Changing a minibinder against a Bacteroidota response regulator

The target is a response regulator from Bacteroidota, possibly a single domain of it: MPSILLIEDEPALGMIVKDSLEVRGFTVRYAADGQEGLELFRQQCPDIVVADVMMPRLDGFSLAEIIRRDNASVPIIFLTARSQPADVVRGFELGAMTTSKSPSAWMS

The starting binder is: INYDAIREVIEVLHENGLDVFVRLRARASDERERRRYAEEAARFLRDVARELGDVSLELEINDGGDGPATVYAVLRNVQ

All structures and binding effects here are inferred by computation, not observed in experiments.

Does changing the binder by p.Leu18Ile + p.Arg23Glu leave binding increased, decreased or unchanged?

Prediction: About unchanged, so the starting design stays. Binder strand position 23 trades a salt bridge with target Glu65 for one with target Arg68, so either charge finds a partner, though packing against target Phe78 goes. In the binder's loop, Ile18 keeps target Leu79 but loses target Leu13.

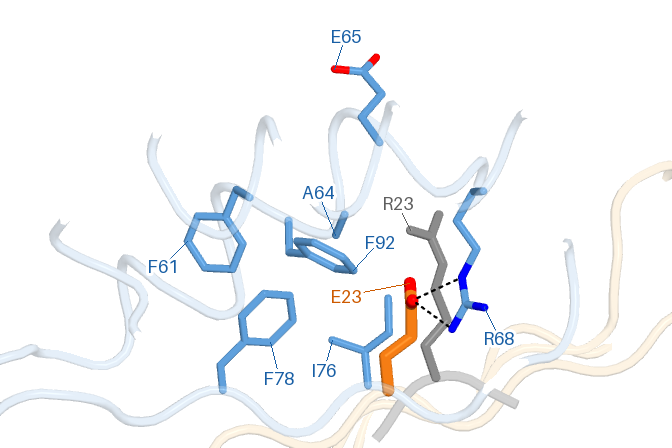
The p.Arg23Glu change, old side chain gray and new orange, with target residues including Glu65 and Arg68 in blue. These views use one predicted model apiece and draw its polar contacts as dashes; some don't hold up in repeat predictions, and the text doesn't count them.

Would you expect p.Glu11Gln + p.Arg27Ala to destabilise the complex?

Prediction: No, stability likely stays about the same, and neither change is kept. On the binder's first helix, Gln11 replaces a salt bridge to target Arg24 with a hydrogen bond. Loop residue 27 lets go of target Ala72, and the binder shifts.

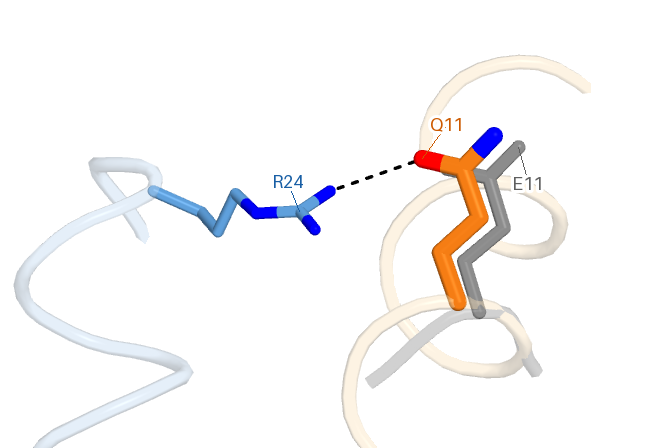
The p.Glu11Gln change beside target Arg24.

Could you tell me whether p.Gly17Arg + p.Arg23Glu binds more tightly or more loosely than the best design so far?

Prediction: More tightly, and both changes carry forward. Binder Glu23 again pairs with target Arg68, while loop residue Arg17 finds no lasting partner. The same salt bridge appeared in a candidate that made no headway, so the contacts leave this gain unexplained.

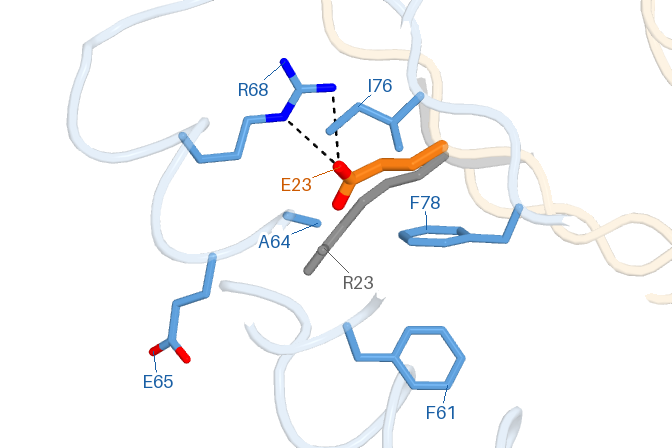
The p.Arg23Glu change near target Glu65, Arg68 and Ile76.

What does p.Phe21Leu + p.Tyr72Val do to binding?

Prediction: It enhances binding, and both changes are kept. Binder Leu21 retains the backbone hydrogen bond to target Phe78 and the packing against target Phe61 and Phe78, giving up target Phe92. Binder Ile6 and Val20 gain hydrophobic contacts. A smaller side chain may seat the strand better, although binder Val72, without a steady target contact, could also contribute.

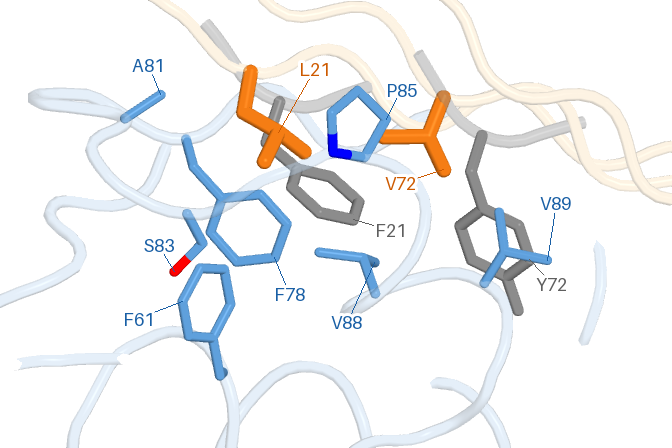
The p.Phe21Leu + p.Tyr72Val changes with target Phe61, Phe78 and Val88.

Is binding increased, decreased or unchanged by p.Asn2Leu + p.Val12Leu + p.Glu23Gly + p.Arg76Leu?

Prediction: Decreased, so the candidate is dropped. Binder Gly23 cannot form the salt bridge to target Arg68, and glycine generally favors strands poorly. Binder Leu12 meets the same partners as valine, and Leu2 reaches target Asp47 and Pro75, but the binder moves and its Val9 leaves target Leu21 and Phe26.

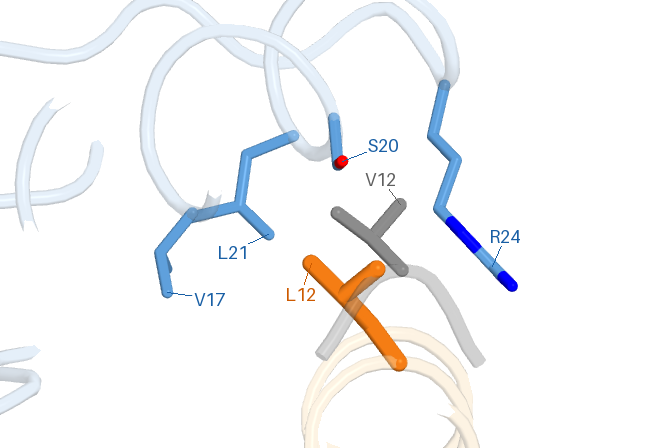
The p.Val12Leu change among target Val17, Ser20, Leu21 and Arg24.

Would you expect p.Leu13Ala + p.Glu15Ala + p.Arg25Met + p.Arg76Gln to destabilise the complex?

Prediction: Yes, likely severely, and none is kept. The binder cannot be placed reliably, so only the former contacts offer clues. Its Leu13 lay against target Val17, Val50 and Leu79, its Glu15 paired with target Arg24, and its Arg25 hydrogen-bonded to the backbone of target Ala72. Removing these together may cost too much.

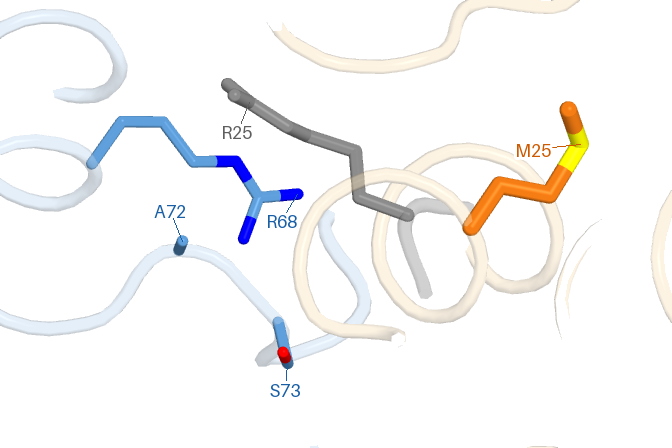
The p.Arg25Met change, overlaid on the earlier pose, near target Arg68, Ala72 and Ser73.

Does p.Leu24Asn + p.Glu60Thr bind more tightly or more loosely than the best design so far?

Prediction: More loosely, so it is set aside. Binder strand residue Leu24 rested on target Pro75, which polar asparagine only grazes, and binder Ile6 and Val20 lose contacts too. Binder position 60 has no stable partner either way, making lost hydrophobic packing the likelier cause.

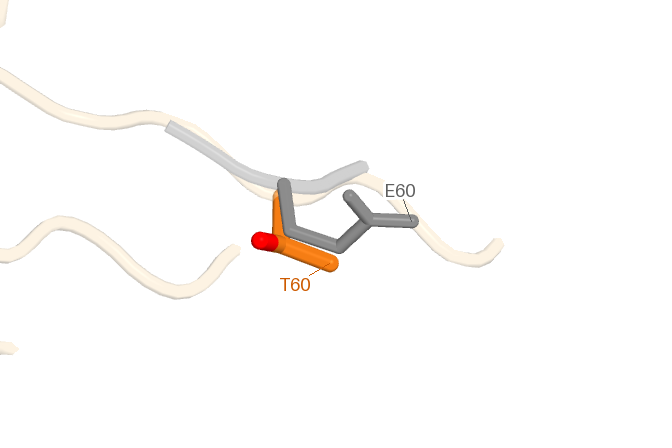
The p.Glu60Thr change, with the old binder overlaid on the new pose and no target residue near enough to draw.

How does p.Asp4Arg + p.Asn16Leu + p.Leu18Ile + p.Arg27Val affect binding?

Prediction: It enhances binding, and all four carry forward. At the end of the binder's first helix, Leu16 packs against target Ile16 and Val17, where asparagine hardly made contact. Loop residue Val27 settles on target Ala72 and Ser73. This added nonpolar packing plausibly helps, though no change is isolated. Binder Ile18 keeps only target Leu79, and binder Arg4 has no steady partner.

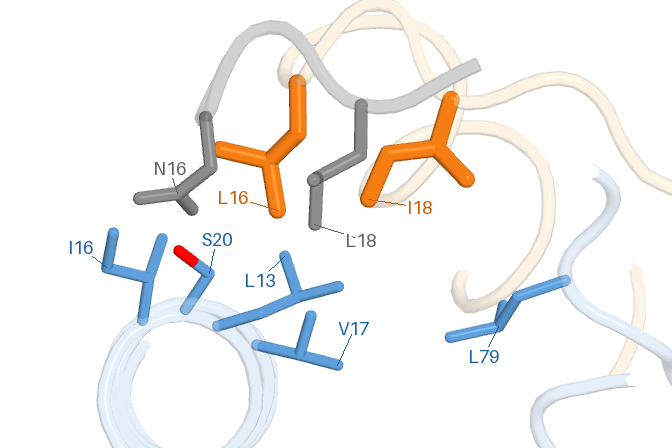
The p.Asn16Leu + p.Leu18Ile changes with target Leu13, Ile16, Val17 and Leu79.

Would you classify binding after p.Leu21Phe + p.Arg25Trp as increased, decreased or unchanged?

Prediction: Greatly decreased, and the pair is discarded. Binder Phe21 adds target Gly91, while Trp25 adds target Thr98 and removes a like-charge encounter with target Arg68. Yet binder Ile6 loses target Ile48 and binder Val27 loses target Ser73. Bulky rings on the strand may disturb the wider fit.

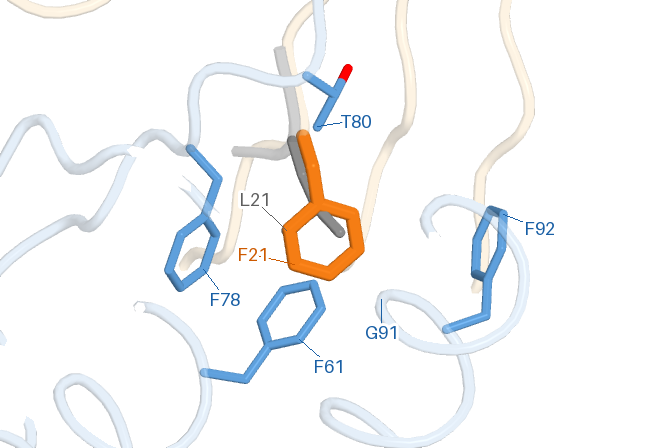
The p.Leu21Phe change near target Phe61, Phe78 and Gly91.

Is p.Asp19Leu + p.Glu23Val likely to destabilise the complex?

Prediction: Yes, substantially, so neither is kept. Binder Leu19 and Val23 preserve the backbone pairing with target Thr80 and Ile76 and add packing. However, the salt bridge to target Arg68 and a further hydrogen bond to target Thr80 disappear, suggesting that hydrophobic contact is a poor substitute here.

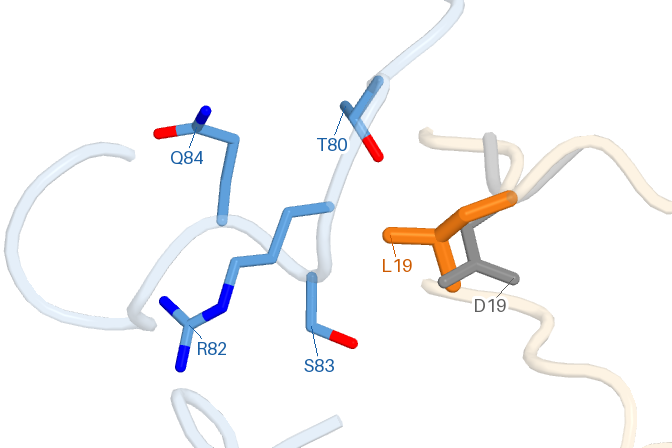
The p.Asp19Leu change beside target Thr80, Arg82 and Ser83.

Would you say p.Ala5Val + p.Leu21Phe binds more tightly or more loosely than the best design so far?

Prediction: More loosely, and it is dropped. Binder Val5 reaches target Ile48 as binder Ile6 loses it, and Phe21 adds target Gly91 and Phe92. Both candidates restoring phenylalanine fare worse despite its extra contacts, which suggests a preference for leucine, although each carries another change.

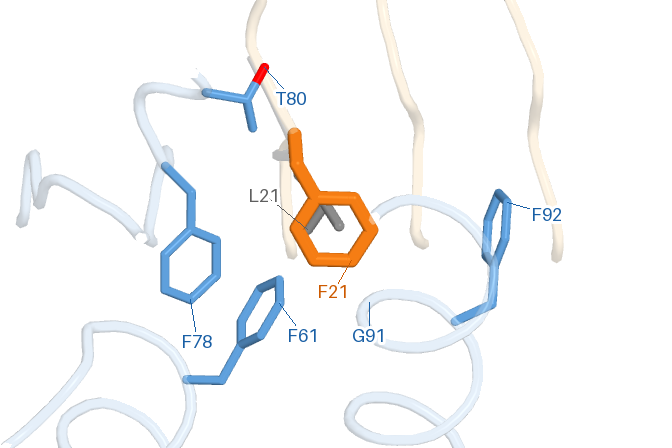
The p.Leu21Phe change with target Phe61, Phe78, Gly91 and Phe92.

What does p.Ile6Thr + p.Glu8Ala + p.Val20Ala + p.Leu59Met do to binding?

Prediction: It impairs binding, so the best design so far stands. Binder helix residue Thr6 loses target Pro75, and strand residue Ala20 only brushes target Ile77. Shrinking these side chains probably leaves the hydrophobic surface less well covered, despite some new contacts elsewhere.

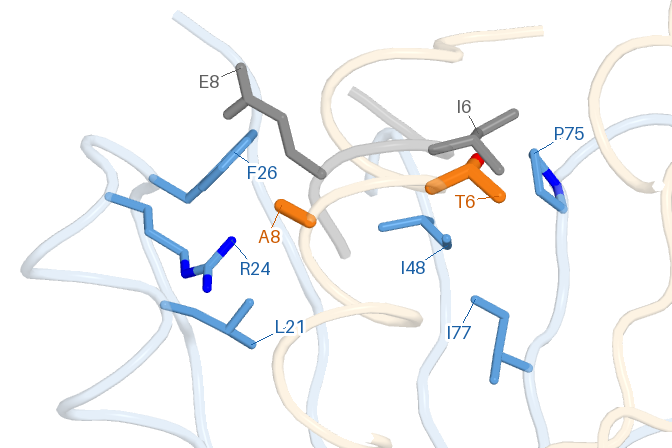
The p.Ile6Thr + p.Glu8Ala changes near target Phe26, Ile48 and Pro75.

Does p.Glu8Gly + p.Val72Phe leave binding increased, decreased or unchanged?

Prediction: Essentially unchanged, and neither is adopted. Binder Gly8 largely gives up target Phe26, while Phe72, on the binder's third strand, reaches target Gly95. The loss and gain may offset each other.

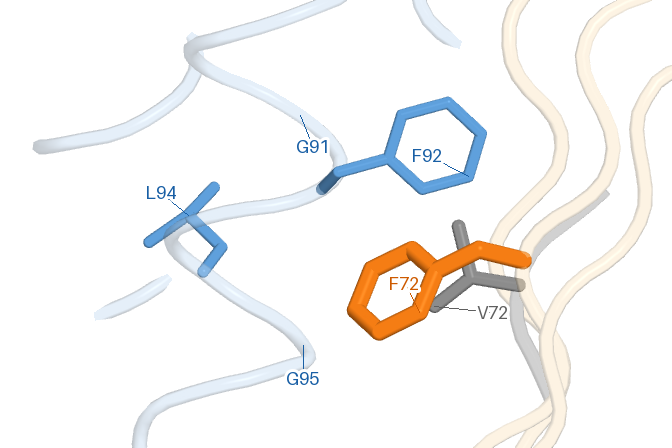
The p.Val72Phe change near target Phe92, Leu94 and Gly95.

Would you expect p.Glu11Phe + p.Asp19Ala to destabilise the complex?

Prediction: Yes, likely by a wide margin, and both are rejected. Binder Phe11 forfeits the salt bridge to target Arg24, binder Ala19 no longer hydrogen-bonds to target Thr80, and the binder shifts. Since the bonds at position 19 came from the backbone, their loss probably reflects a displaced loop.

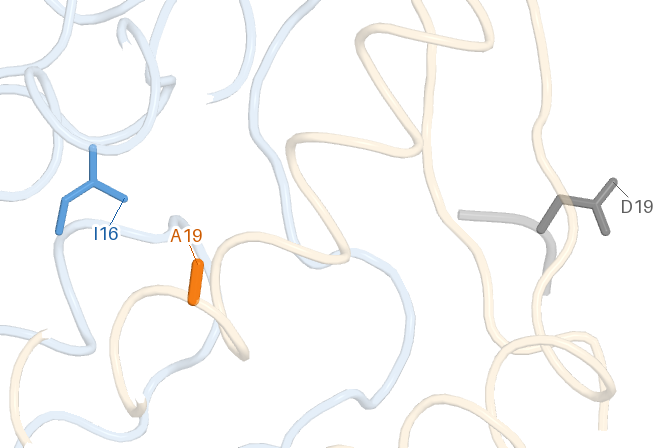
The p.Asp19Ala change with target Ile16, the old binder overlaid on the new pose.

Could you tell me whether p.Asp19Thr + p.Glu23Tyr binds more tightly or more loosely than the best design so far?

Prediction: More loosely, so it is not kept. Binder Tyr23 spreads over target Arg68, Ile76, Phe78 and Phe92 but cannot make the salt bridge. Binder Thr19 keeps its backbone pairing with target Thr80 and loses the additional hydrogen bond. Again, extra packing seems not to repay the polar losses.

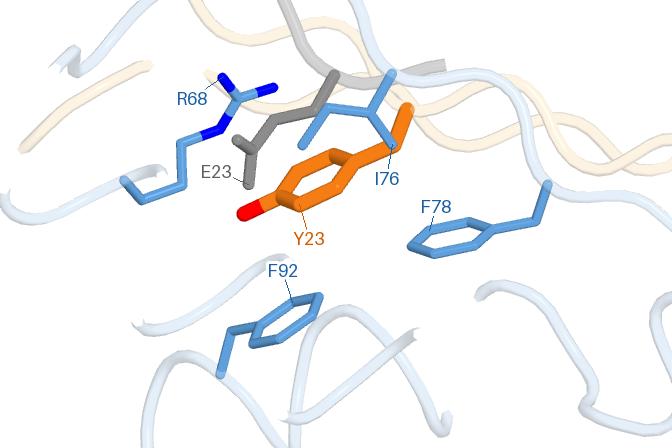
The p.Glu23Tyr change among target Arg68, Ile76, Phe78 and Phe92.

How does p.Asp19Lys + p.Leu59Tyr affect binding?

Prediction: It impairs binding, and the pair is dropped. Binder Lys19 brings a positive charge near target Arg82, while binder Tyr59 has no steady target contact. Repulsion may contribute, but what every replacement of Asp19 shares is the loss of the additional hydrogen bond to target Thr80. Aspartate may hold the loop in a suitable shape.

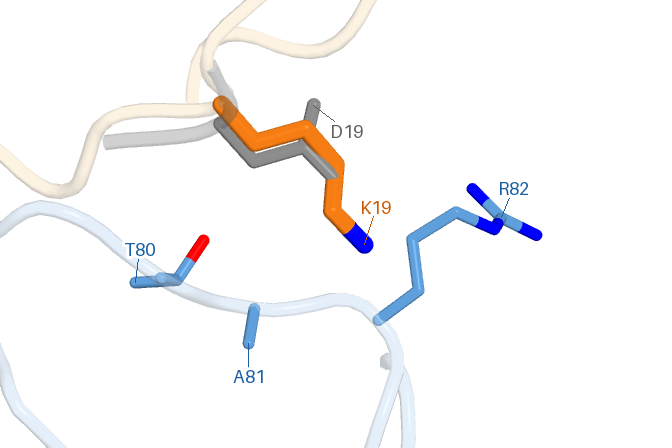
The p.Asp19Lys change beside target Thr80, Ala81 and Arg82.

Is binding increased, decreased or unchanged by p.Val9Ala + p.Asn62Arg?

Prediction: Increased, and both changes carry forward. Binder helix residue Ala9 keeps target Phe26 but loses target Leu21 and Ile77, and binder Arg62 has no lasting partner. The binder shifts, perhaps into a more comfortable position, but the contacts do not account for the gain.

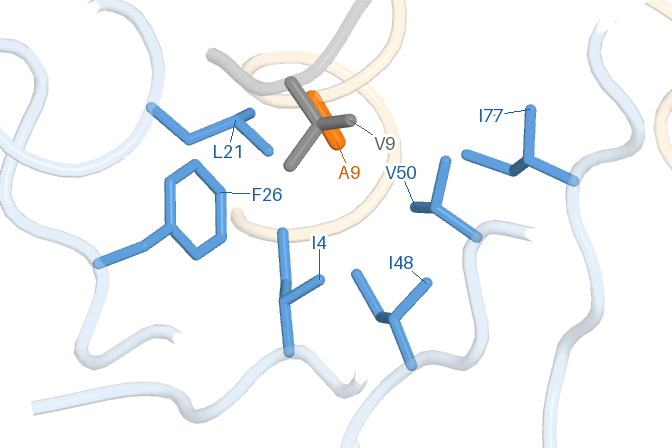
The p.Val9Ala change with target Leu21, Phe26 and Ile77.

Is p.Tyr3Asn + p.Ala26Asn + p.Glu40Leu + p.Arg46Phe likely to destabilise the complex?

Prediction: Yes, so none is kept. None of the replaced residues steadily touched the target. Phe46, on the binder's second helix, now meets target Pro103, and the binder moves, its Arg25 and Val27 losing target Ala72 and Ser73 respectively. The harm may be indirect, through the binder's shape or orientation.

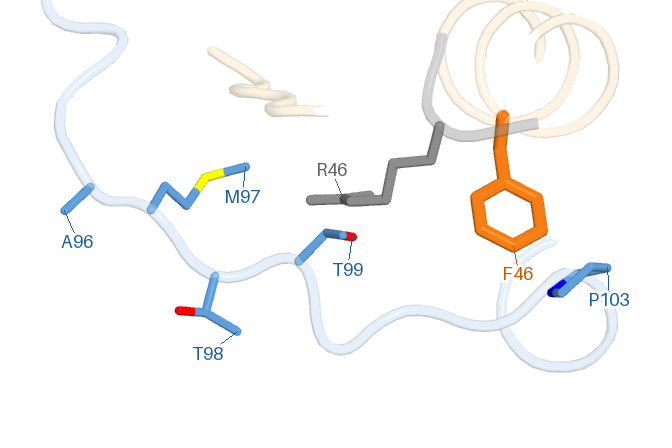
The p.Arg46Phe change near target Met97, Thr98 and Pro103.

Does p.Glu8Asn + p.Glu15Phe + p.Arg25Ala + p.Glu58Gln bind more tightly or more loosely than the best design so far?

Prediction: Far more loosely, and it is discarded. No dependable arrangement of the complex emerges. Previously, binder Glu8 lay against target Arg24 and Phe26, Glu15 paired with target Arg24, and Arg25 rested on target Arg68 and Ala72. Both candidates that cannot be placed replace binder Glu15 and Arg25, hinting that one or both matter.

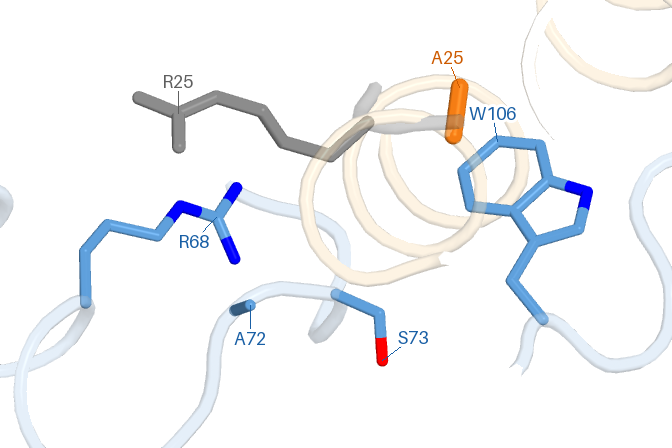
The p.Arg25Ala change, overlaid on the earlier pose, near target Arg68, Ala72 and Ser73.

The best design overall, predicted to bind far better than the start, carries p.Asp4Arg + p.Val9Ala + p.Asn16Leu + p.Gly17Arg + p.Leu18Ile + p.Phe21Leu + p.Arg23Glu + p.Arg27Val + p.Asn62Arg + p.Tyr72Val.

Its sequence is: INYRAIREAIEVLHELRIDVLVELRAVASDERERRRYAEEAARFLRDVARELGDVSLELEIRDGGDGPATVVAVLRNVQ

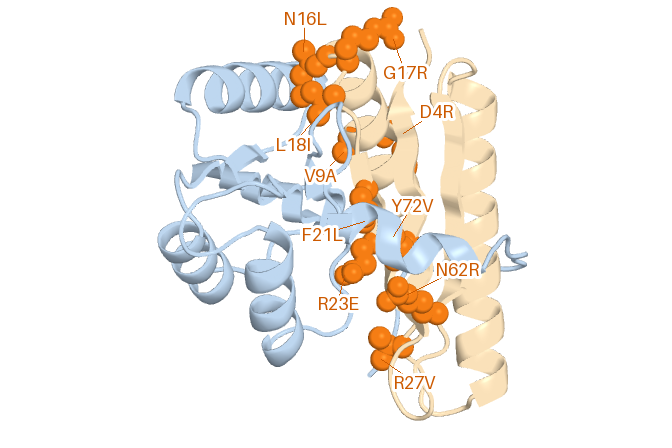
The whole final complex, target pale blue and binder pale orange, with side chains that differ from the start as orange spheres.

The predictions favor a helix lying on the target's hydrophobic face, beside a loop and strand whose positions 19, 21 and 23 pair with the backbone of target Thr80, Phe78 and Ile76. Because changes came in groups, individual preferences remain inferences. On the binder's helix, they favor hydrophobic Ile6, Val12, Leu13 and Leu16, accommodate a small Ala9, and place Glu11 and Glu15 against target Arg24. Further along the binder, they favor Asp19, aliphatic side chains at 20, 21, 24 and 27, Glu23 facing target Arg68, and retaining Arg25. They disfavor replacing Asp19, putting aromatic rings at 21, 23 or 25, making the hydrophobic residues at 6, 13, 20 or 24 smaller or polar, and trading salt bridges for extra packing.